Interviewer: The target is a HipA N-terminal subdomain 1 domain-containing protein from Geotoga petraea: MNELRVVHNRKKGRITVGYLKKIPEGYLFEYDENYLKNNKKIFFAKSKGNKFINKKMFAFFKSRLPDEKRPDIQEILESYGLKEYDDFELLARTKGKIMTDNYEFEKMK

The starting binder is a nanobody: EVQLVESGGGLVQAGESLRLSCAASGSISNIYLMGWYRQPPGKQREGVAAISIAGRETYAESVKGRFAISKANAKNTVYLQMNSLRPEDTAVYYCKVITLRSSYWGQGTQVTVSS

Structure prediction before any mutation:
């Protein structure tokens, strides 16, 4: 079972935001309990609770991935050692890093 | 808008080395891959070497062991160290950068290897 830890890199250190899992129903995201004590939600801010399930990859994570239908997608996949598009694996291998923020994702055991 | 500038090309004798540089500038989104392609005289453009943001390197069979790709993430720059050059390495070398938004090409730099 693959799980990714969502980390926010700040000047004062790395803050665990939560965890993303691939589950039979789709995807589960759970905020870290300590994160919510001191920080605002980064998505689902108007929703109650700290666990969220969706059949499709959550928009926050999906926005960090190349579009599956782009013409150069096979070149990107090859560069990460993938034969086919797998959003969870791409997140793990790219670490979800983008230039506009300081979030990254770490594969759990 | 991304601009790519290659440098380091030139005329050398067989067996010598060259180092190519490609600097990316402009509105750079997340870079997935940086790499080098070449177009020999009268032939189609072909892949030479590429490096992912995570450091995974790939090479064309014809250059394995002779060429080495590297990057400086802080400068958005990719390098191609070309050792043991042969006349068949003569080509215009193009930088390519693949980002979250699109792929981009440089204008090319000429490498000529004389016997």
């Amino acid at each position: 079972m693959n799980e990714l830890r969502v980390v926010h890199n700040r000047k004062k250190g790395r803050i665990t935001v939560g965890y993303l899992k691939k589950i039979p129903e789709g995807y589960l995201f759970e905020y870290d309990e300590n994160y919510l004590k001191n920080n605002k939600k980064i998505f689902f801010a108007k929703s109650k609770g700290n666990k969220f399930i969706n059949k499709k990859m959550f928009a926050f994570f999906k926005s960090r991935l190349p579009d599956e239908k782009r013409p150069d997608i096979q070149e990107i996949l090859e560069s990460y050692g993938l034969k086919e598009y797998d959003d969870f694996e791409l997140l793990a291998r790219t670490k979800g890093k983008i230039m506009t923020d300081n979030y990254e994702f770490e594969k759990m055991k | 808008e991304v601009q790519l500038v290659e440098s380091g090309g030139g005329l050398v004798q067989a067996g010598e080395s060259l180092r190519l540089s490609c600097a990316a500038s402009g509105s750079i989104s997340n870079i997935y891959l940086m790499g080098w392609y070449r177009q020999p005289p009268g032939k189609q453009r072909e892949g030479v070497a590429a490096i992912s943001i995570a450091g995974r390197e790939t090479y064309a069979e014809s250059v394995k062991g002779r060429f080495a790709i590297s990057k400086a993430n802080a400068k958005n720059t990719v390098y191609l160290q070309m050792n043991s050059l042969r006349p068949e390495d003569t080509a215009v070398y193009y930088c390519k950068v693949i980002t979250l938004r699109s792929s981009y090409w440089g204008q090319g730099t000429q490498v000529t290897v004389s016997s």

Where do they meet?

Designer: Around the target's helical E75, I76, S79 and Y80, flanked by its R64–R70 and R93–M99 stretches. The nanobody's Y32, in CDR1, lies against target P66, I76, Y80 and T94. Framework Y37 and CDR3's K96 engage target E75, while CDR2 reaches target S79. Numbering is sequential along each chain, with no antibody scheme. All structures and binding changes here are computed, not measured.

Interviewer: With that nanobody as the baseline, would you expect Y32→V/S103→H to loosen its hold?

Designer: Yes, the predicted hold loosens. The binder's Y32 loses a ring that touches several target residues and a hydrogen bond to target R64's backbone, whereas its S103, in CDR3, only grazes target R70 and D72. Valine may be too short, but the mutant has no reliable pose, and either mutation could be responsible.

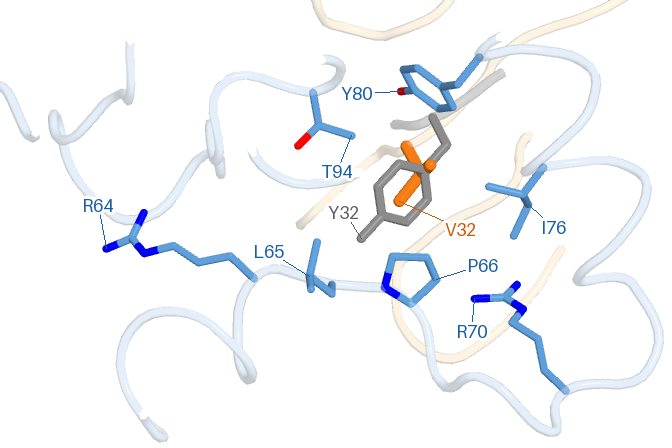
Y32→V near target R64, P66, I76, Y80 and T94, with the old side chain gray, the new one orange and target residues blue. Throughout, dashed lines are the polar contacts of just the one model drawn; the text follows the consensus of the predictions, so the two can differ.

Interviewer: Up, down or flat: how does R101→D affect binding?

Designer: Flat, in the prediction. This CDR3 position only brushes target R70 with either side chain, which may explain why reversing its charge matters so little. The baseline stays.

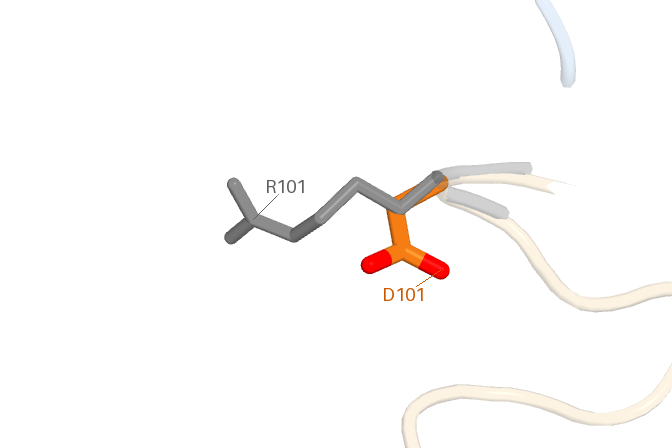
R101→D, with no target residue close enough to be drawn.

Interviewer: Does R101→F do anything to binding?

Designer: Yes, it weakens predicted binding, and the model cannot place the mutant with confidence. Arginine's marginal contact doesn't explain that. Since aspartate is tolerated, the position may prefer a polar side chain to a greasy ring.

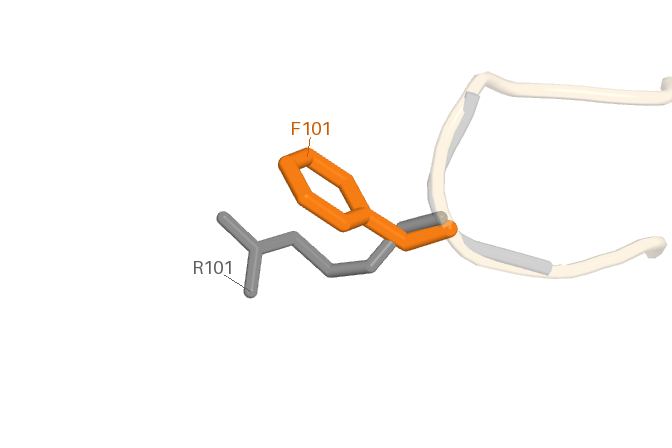
R101→F, with no target residue near enough to show.

Interviewer: Is binding diminished in L33→F/R56→Q?

Designer: Yes, it is predicted to diminish. In the baseline, CDR1's L33 rests against target E75 and S79, and CDR2's R56 hydrogen-bonds to that serine's backbone. Phenylalanine might crowd the helix, or glutamine might fall short of it. With two mutations and an uncertain pose, I can't say which.

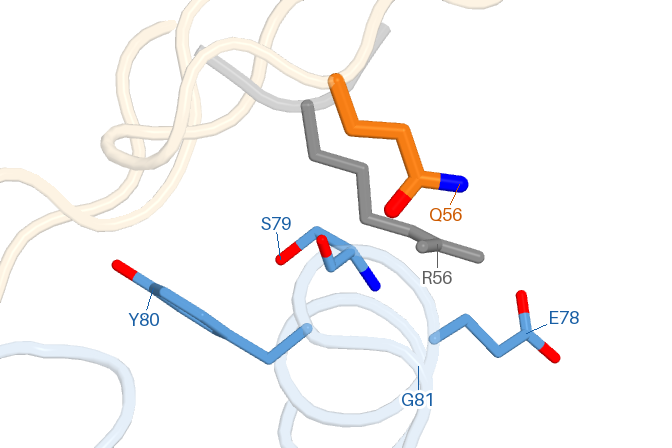
R56→Q beside target E78, S79, Y80 and G81.

Interviewer: Would you expect S52→N to loosen the hold?

Designer: No, the predicted hold tightens. Serine at this CDR2 position scarcely reaches target S79. Asparagine hydrogen-bonds to that residue's backbone and lies against target Y80, and the binder's neighbouring I53 gains a backbone hydrogen bond to Y80. The longer polar side chain seems to bridge a gap. This becomes the baseline.

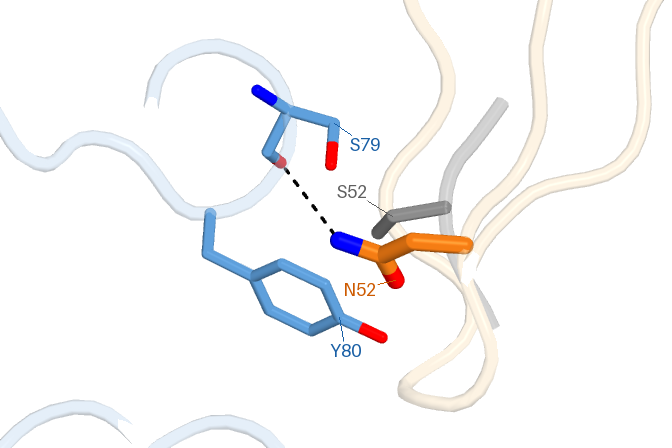
S52→N beside target S79 and Y80.

Interviewer: Up, down or flat for N52→M/A54→D?

Designer: Down, as modelled, with no dependable pose. Methionine lacks the amide that bonds to target S79, a plausible cost. But aspartate also adds a charge in CDR2, where alanine just skims target Y80 and R93, so the effects can't be separated.

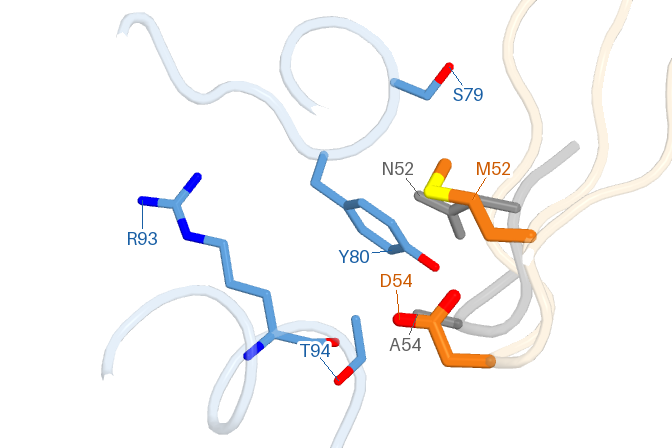
N52→M/A54→D near target S79, Y80, R93 and T94.

Interviewer: Does N30→S do anything to binding?

Designer: Not really, it is predicted to be neutral. Both CDR1 side chains touch target I98, and serine adds a hydrogen bond to target K97's backbone. Meanwhile, the binder's R56 loses its bonds to the backbone of target E78 and S79, and its Y32 slips off target I76. Gains and losses may cancel. The baseline keeps N30.

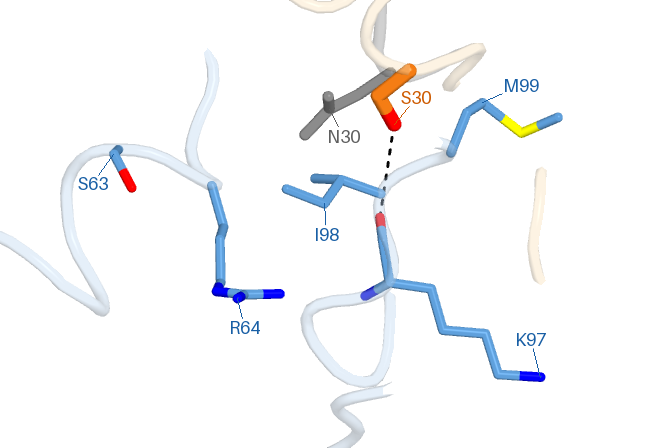
N30→S near target S63, R64, K97, I98 and M99.

Interviewer: Is binding diminished in L33→V/A54→E?

Designer: No, predicted binding is enhanced. The smaller valine keeps contact with target S79 but lets go of E75. Glutamate extends beyond alanine to rest on target Y80 and R93, where the arginine could suit its negative charge. The binder's N30 also bonds to target K97's backbone, and its Y32 trades target I76 for T94. Neither mutation can take the credit alone, and both join the baseline.

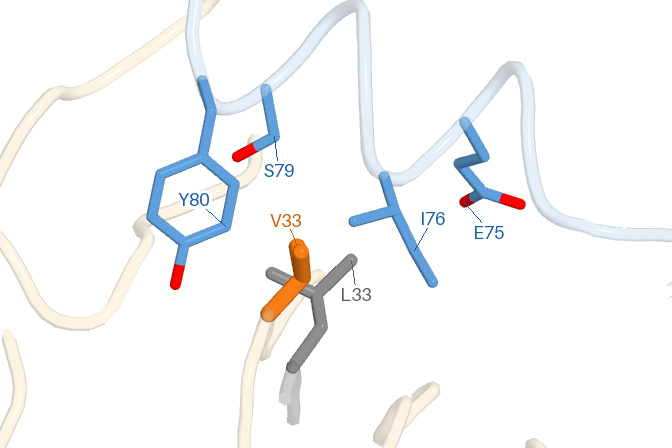
L33→V beside target E75, I76, S79 and Y80.

Interviewer: Would you expect Y32→E/R56→G to loosen the hold?

Designer: Yes, the predicted hold loosens greatly, and no convincing pose emerges. Glutamate puts a charge where the binder's tyrosine meets target P66 and T94. Glycine removes the side chain that bonds to the backbone of target E78 and S79. Either could be costly.

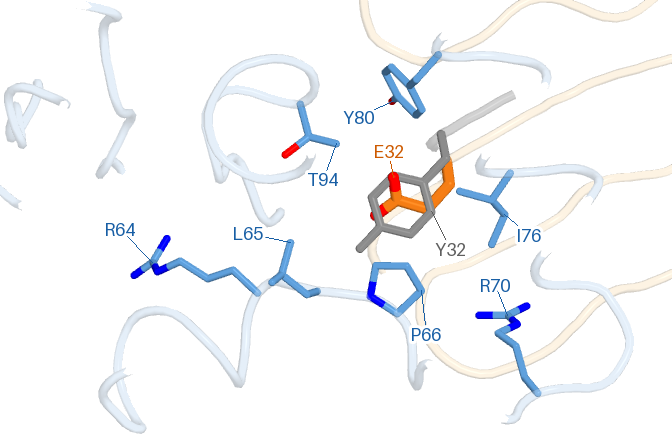
Y32→E near target R64, P66, I76, Y80 and T94.

Interviewer: Up, down or flat for I53→S?

Designer: Up, by a large predicted margin. Isoleucine presses against target Y80 and T94. Serine gives up that packing, keeps the backbone hydrogen bond to Y80 and adds another through its hydroxyl. The binder's Y32 now lies against Y80 too, and its E54 leaves target Y80 and R93 for a salt bridge with target K95, although its N30 loses the bond to target K97. A small polar residue apparently lets CDR2 settle better. This is the new baseline.

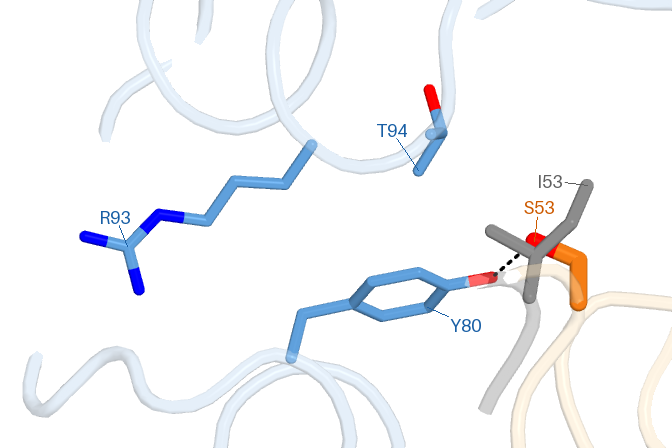
I53→S beside target Y80, R93 and T94.

Interviewer: Does L100→N do anything to binding?

Designer: Not really, the prediction is neutral. This CDR3 residue loses contact with target L65 but keeps its backbone hydrogen bond to target R70, which needs no particular side chain. In CDR1, N30 gains bonds to the backbone of target K97 and M99, while S29 loses its bond to M99 and Y32 releases target R64 and T94. Leucine appears dispensable, though the baseline retains it.

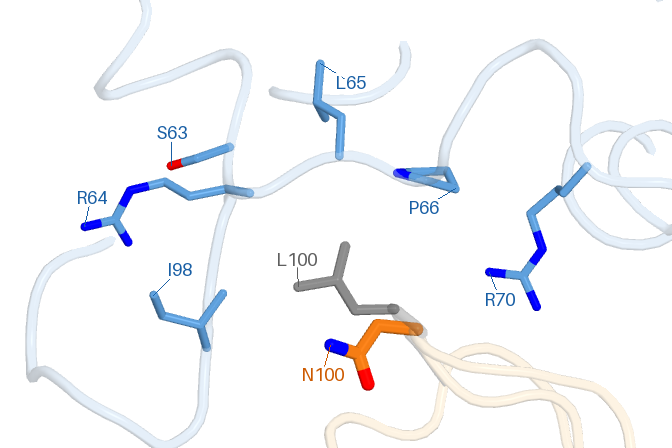
L100→N near target R64, L65, P66, R70 and I98.

Interviewer: Is binding diminished in I28→T/Y32→L?

Designer: No, it is predicted to be about the same. CDR1's I28 hardly meets target M99, and threonine makes no lasting contact. Leucine gives up tyrosine's bond to target R64 and its packing against target Y80 and T94. However, it keeps target P66 and the backbone bond to Y80, and picks up target I76. A sizeable hydrophobic side chain may therefore suffice, at least in this pairing. The baseline is unchanged.

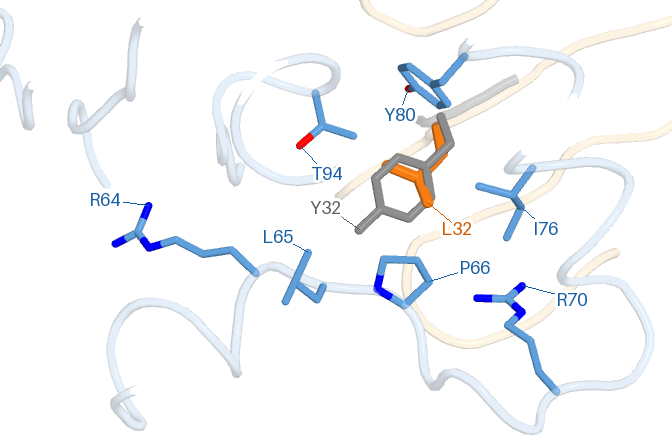
Y32→L near target R64, P66, I76, Y80 and T94.

Interviewer: Would you expect S29→E to loosen the hold?

Designer: No, the modelled hold is unchanged. This CDR1 residue bonds to target M99 backbone to backbone, and glutamate does so just as serine does. Its charge finds no partner, and the baseline keeps serine.

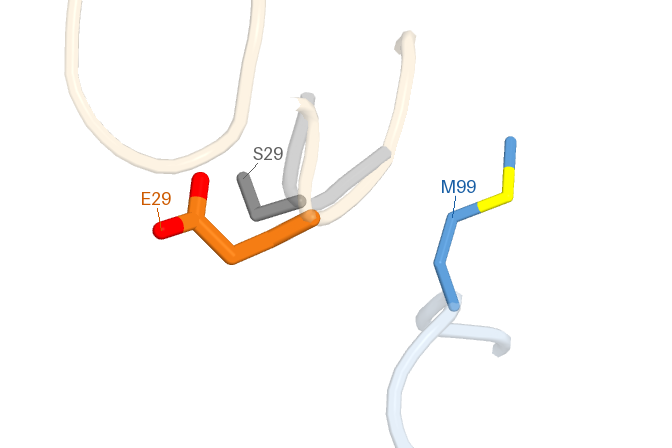
S29→E beside target M99.

Interviewer: Up, down or flat for T99→S?

Designer: Down, in the prediction. This CDR3 residue keeps its backbone bond to target R70, and the binder's N30 gains bonds to target K97 and M99 as its S29 loses one to M99. Those contacts don't explain the drop. Threonine's branched side chain may help hold the loop in shape.

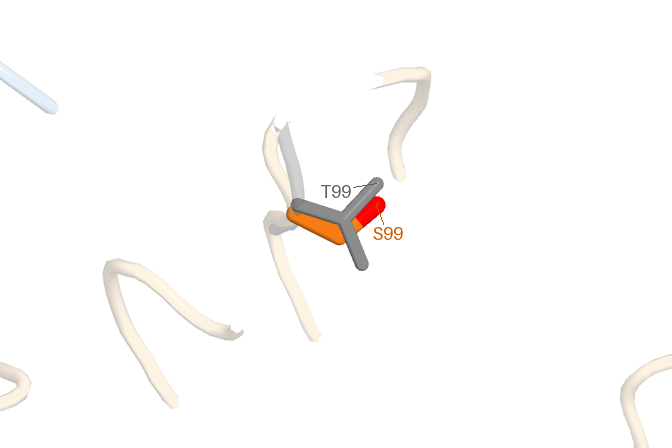
T99→S, with no target residue close enough to appear.

Interviewer: Does S53→H do anything to binding?

Designer: Yes, it greatly weakens predicted binding. Histidine hydrogen-bonds to target Y80 and to the backbone of target T94, and lies against both, but serine's backbone bond to Y80 is gone. Isoleucine also touches both residues and fares much worse than serine, so bulk here probably prevents a good fit, whatever contacts it adds.

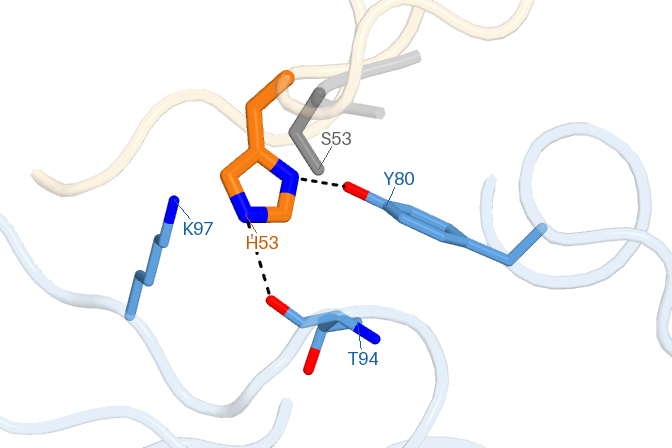
S53→H near target Y80, T94 and K97.

Interviewer: Is binding diminished in N52→V?

Designer: Yes, predicted binding falls sharply. Valine touches target S79 and Y80, and the binder's R56 gains contact with Y80, but the hydrogen bond to S79's backbone disappears. Serine and methionine also lack asparagine's amide and appear in poorer designs, which suggests that this bond matters.

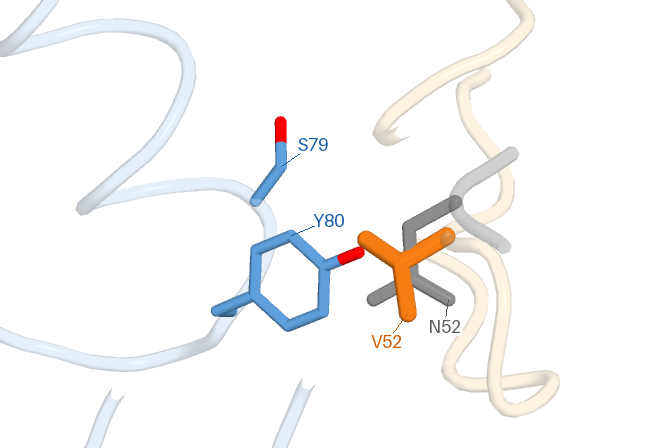
N52→V beside target S79 and Y80.

Interviewer: Which design comes out best overall?

Designer: The one carrying L33→V/S52→N/I53→S/A54→E, with a confidently modelled interface and far better predicted binding than the start: EVQLVESGGGLVQAGESLRLSCAASGSISNIYVMGWYRQPPGKQREGVAAINSEGRETYAESVKGRFAISKANAKNTVYLQMNSLRPEDTAVYYCKVITLRSSYWGQGTQVTVSS

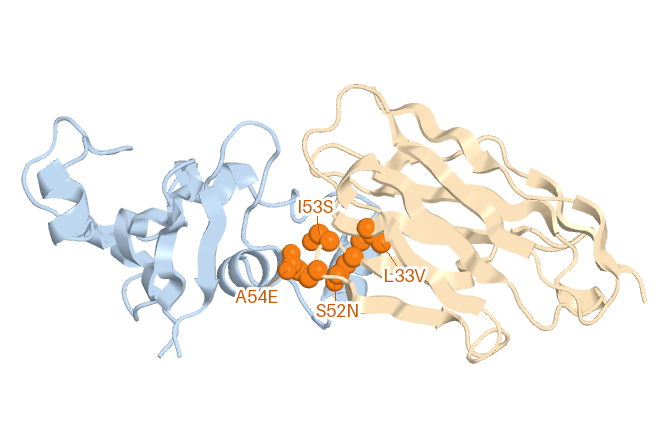
The whole final complex, with the target pale blue, the binder pale orange and side chains that differ from the start as orange spheres.

Interviewer: What does this target want from a binder?

Designer: The predictions favor a close polar fit between CDR2 and target S79 and Y80. That means asparagine at binder position 52 to reach the backbone, and a small serine at 53 to bond to Y80. Glutamate at 54 pairs with target K95 and comes with valine at 33, though their separate contributions are unknown.

They also favor a substantial hydrophobic side chain, tyrosine or perhaps leucine, at binder position 32 against target P66, and keeping R56 against the backbone of target E78 and S79. The binder's Y37 and K96 engage target E75, and its I98 covers target E75 and I76, but these positions are untested. CDR3 holds target R70 through its backbone, with threonine preferred to serine at 99. Binder positions 29, 30 and 100 accept the polar replacements tried.

The predictions argue against bulk at binder position 53, a hydrophobic replacement at 52, phenylalanine at 101, and combining a charge at 32 with the loss of R56.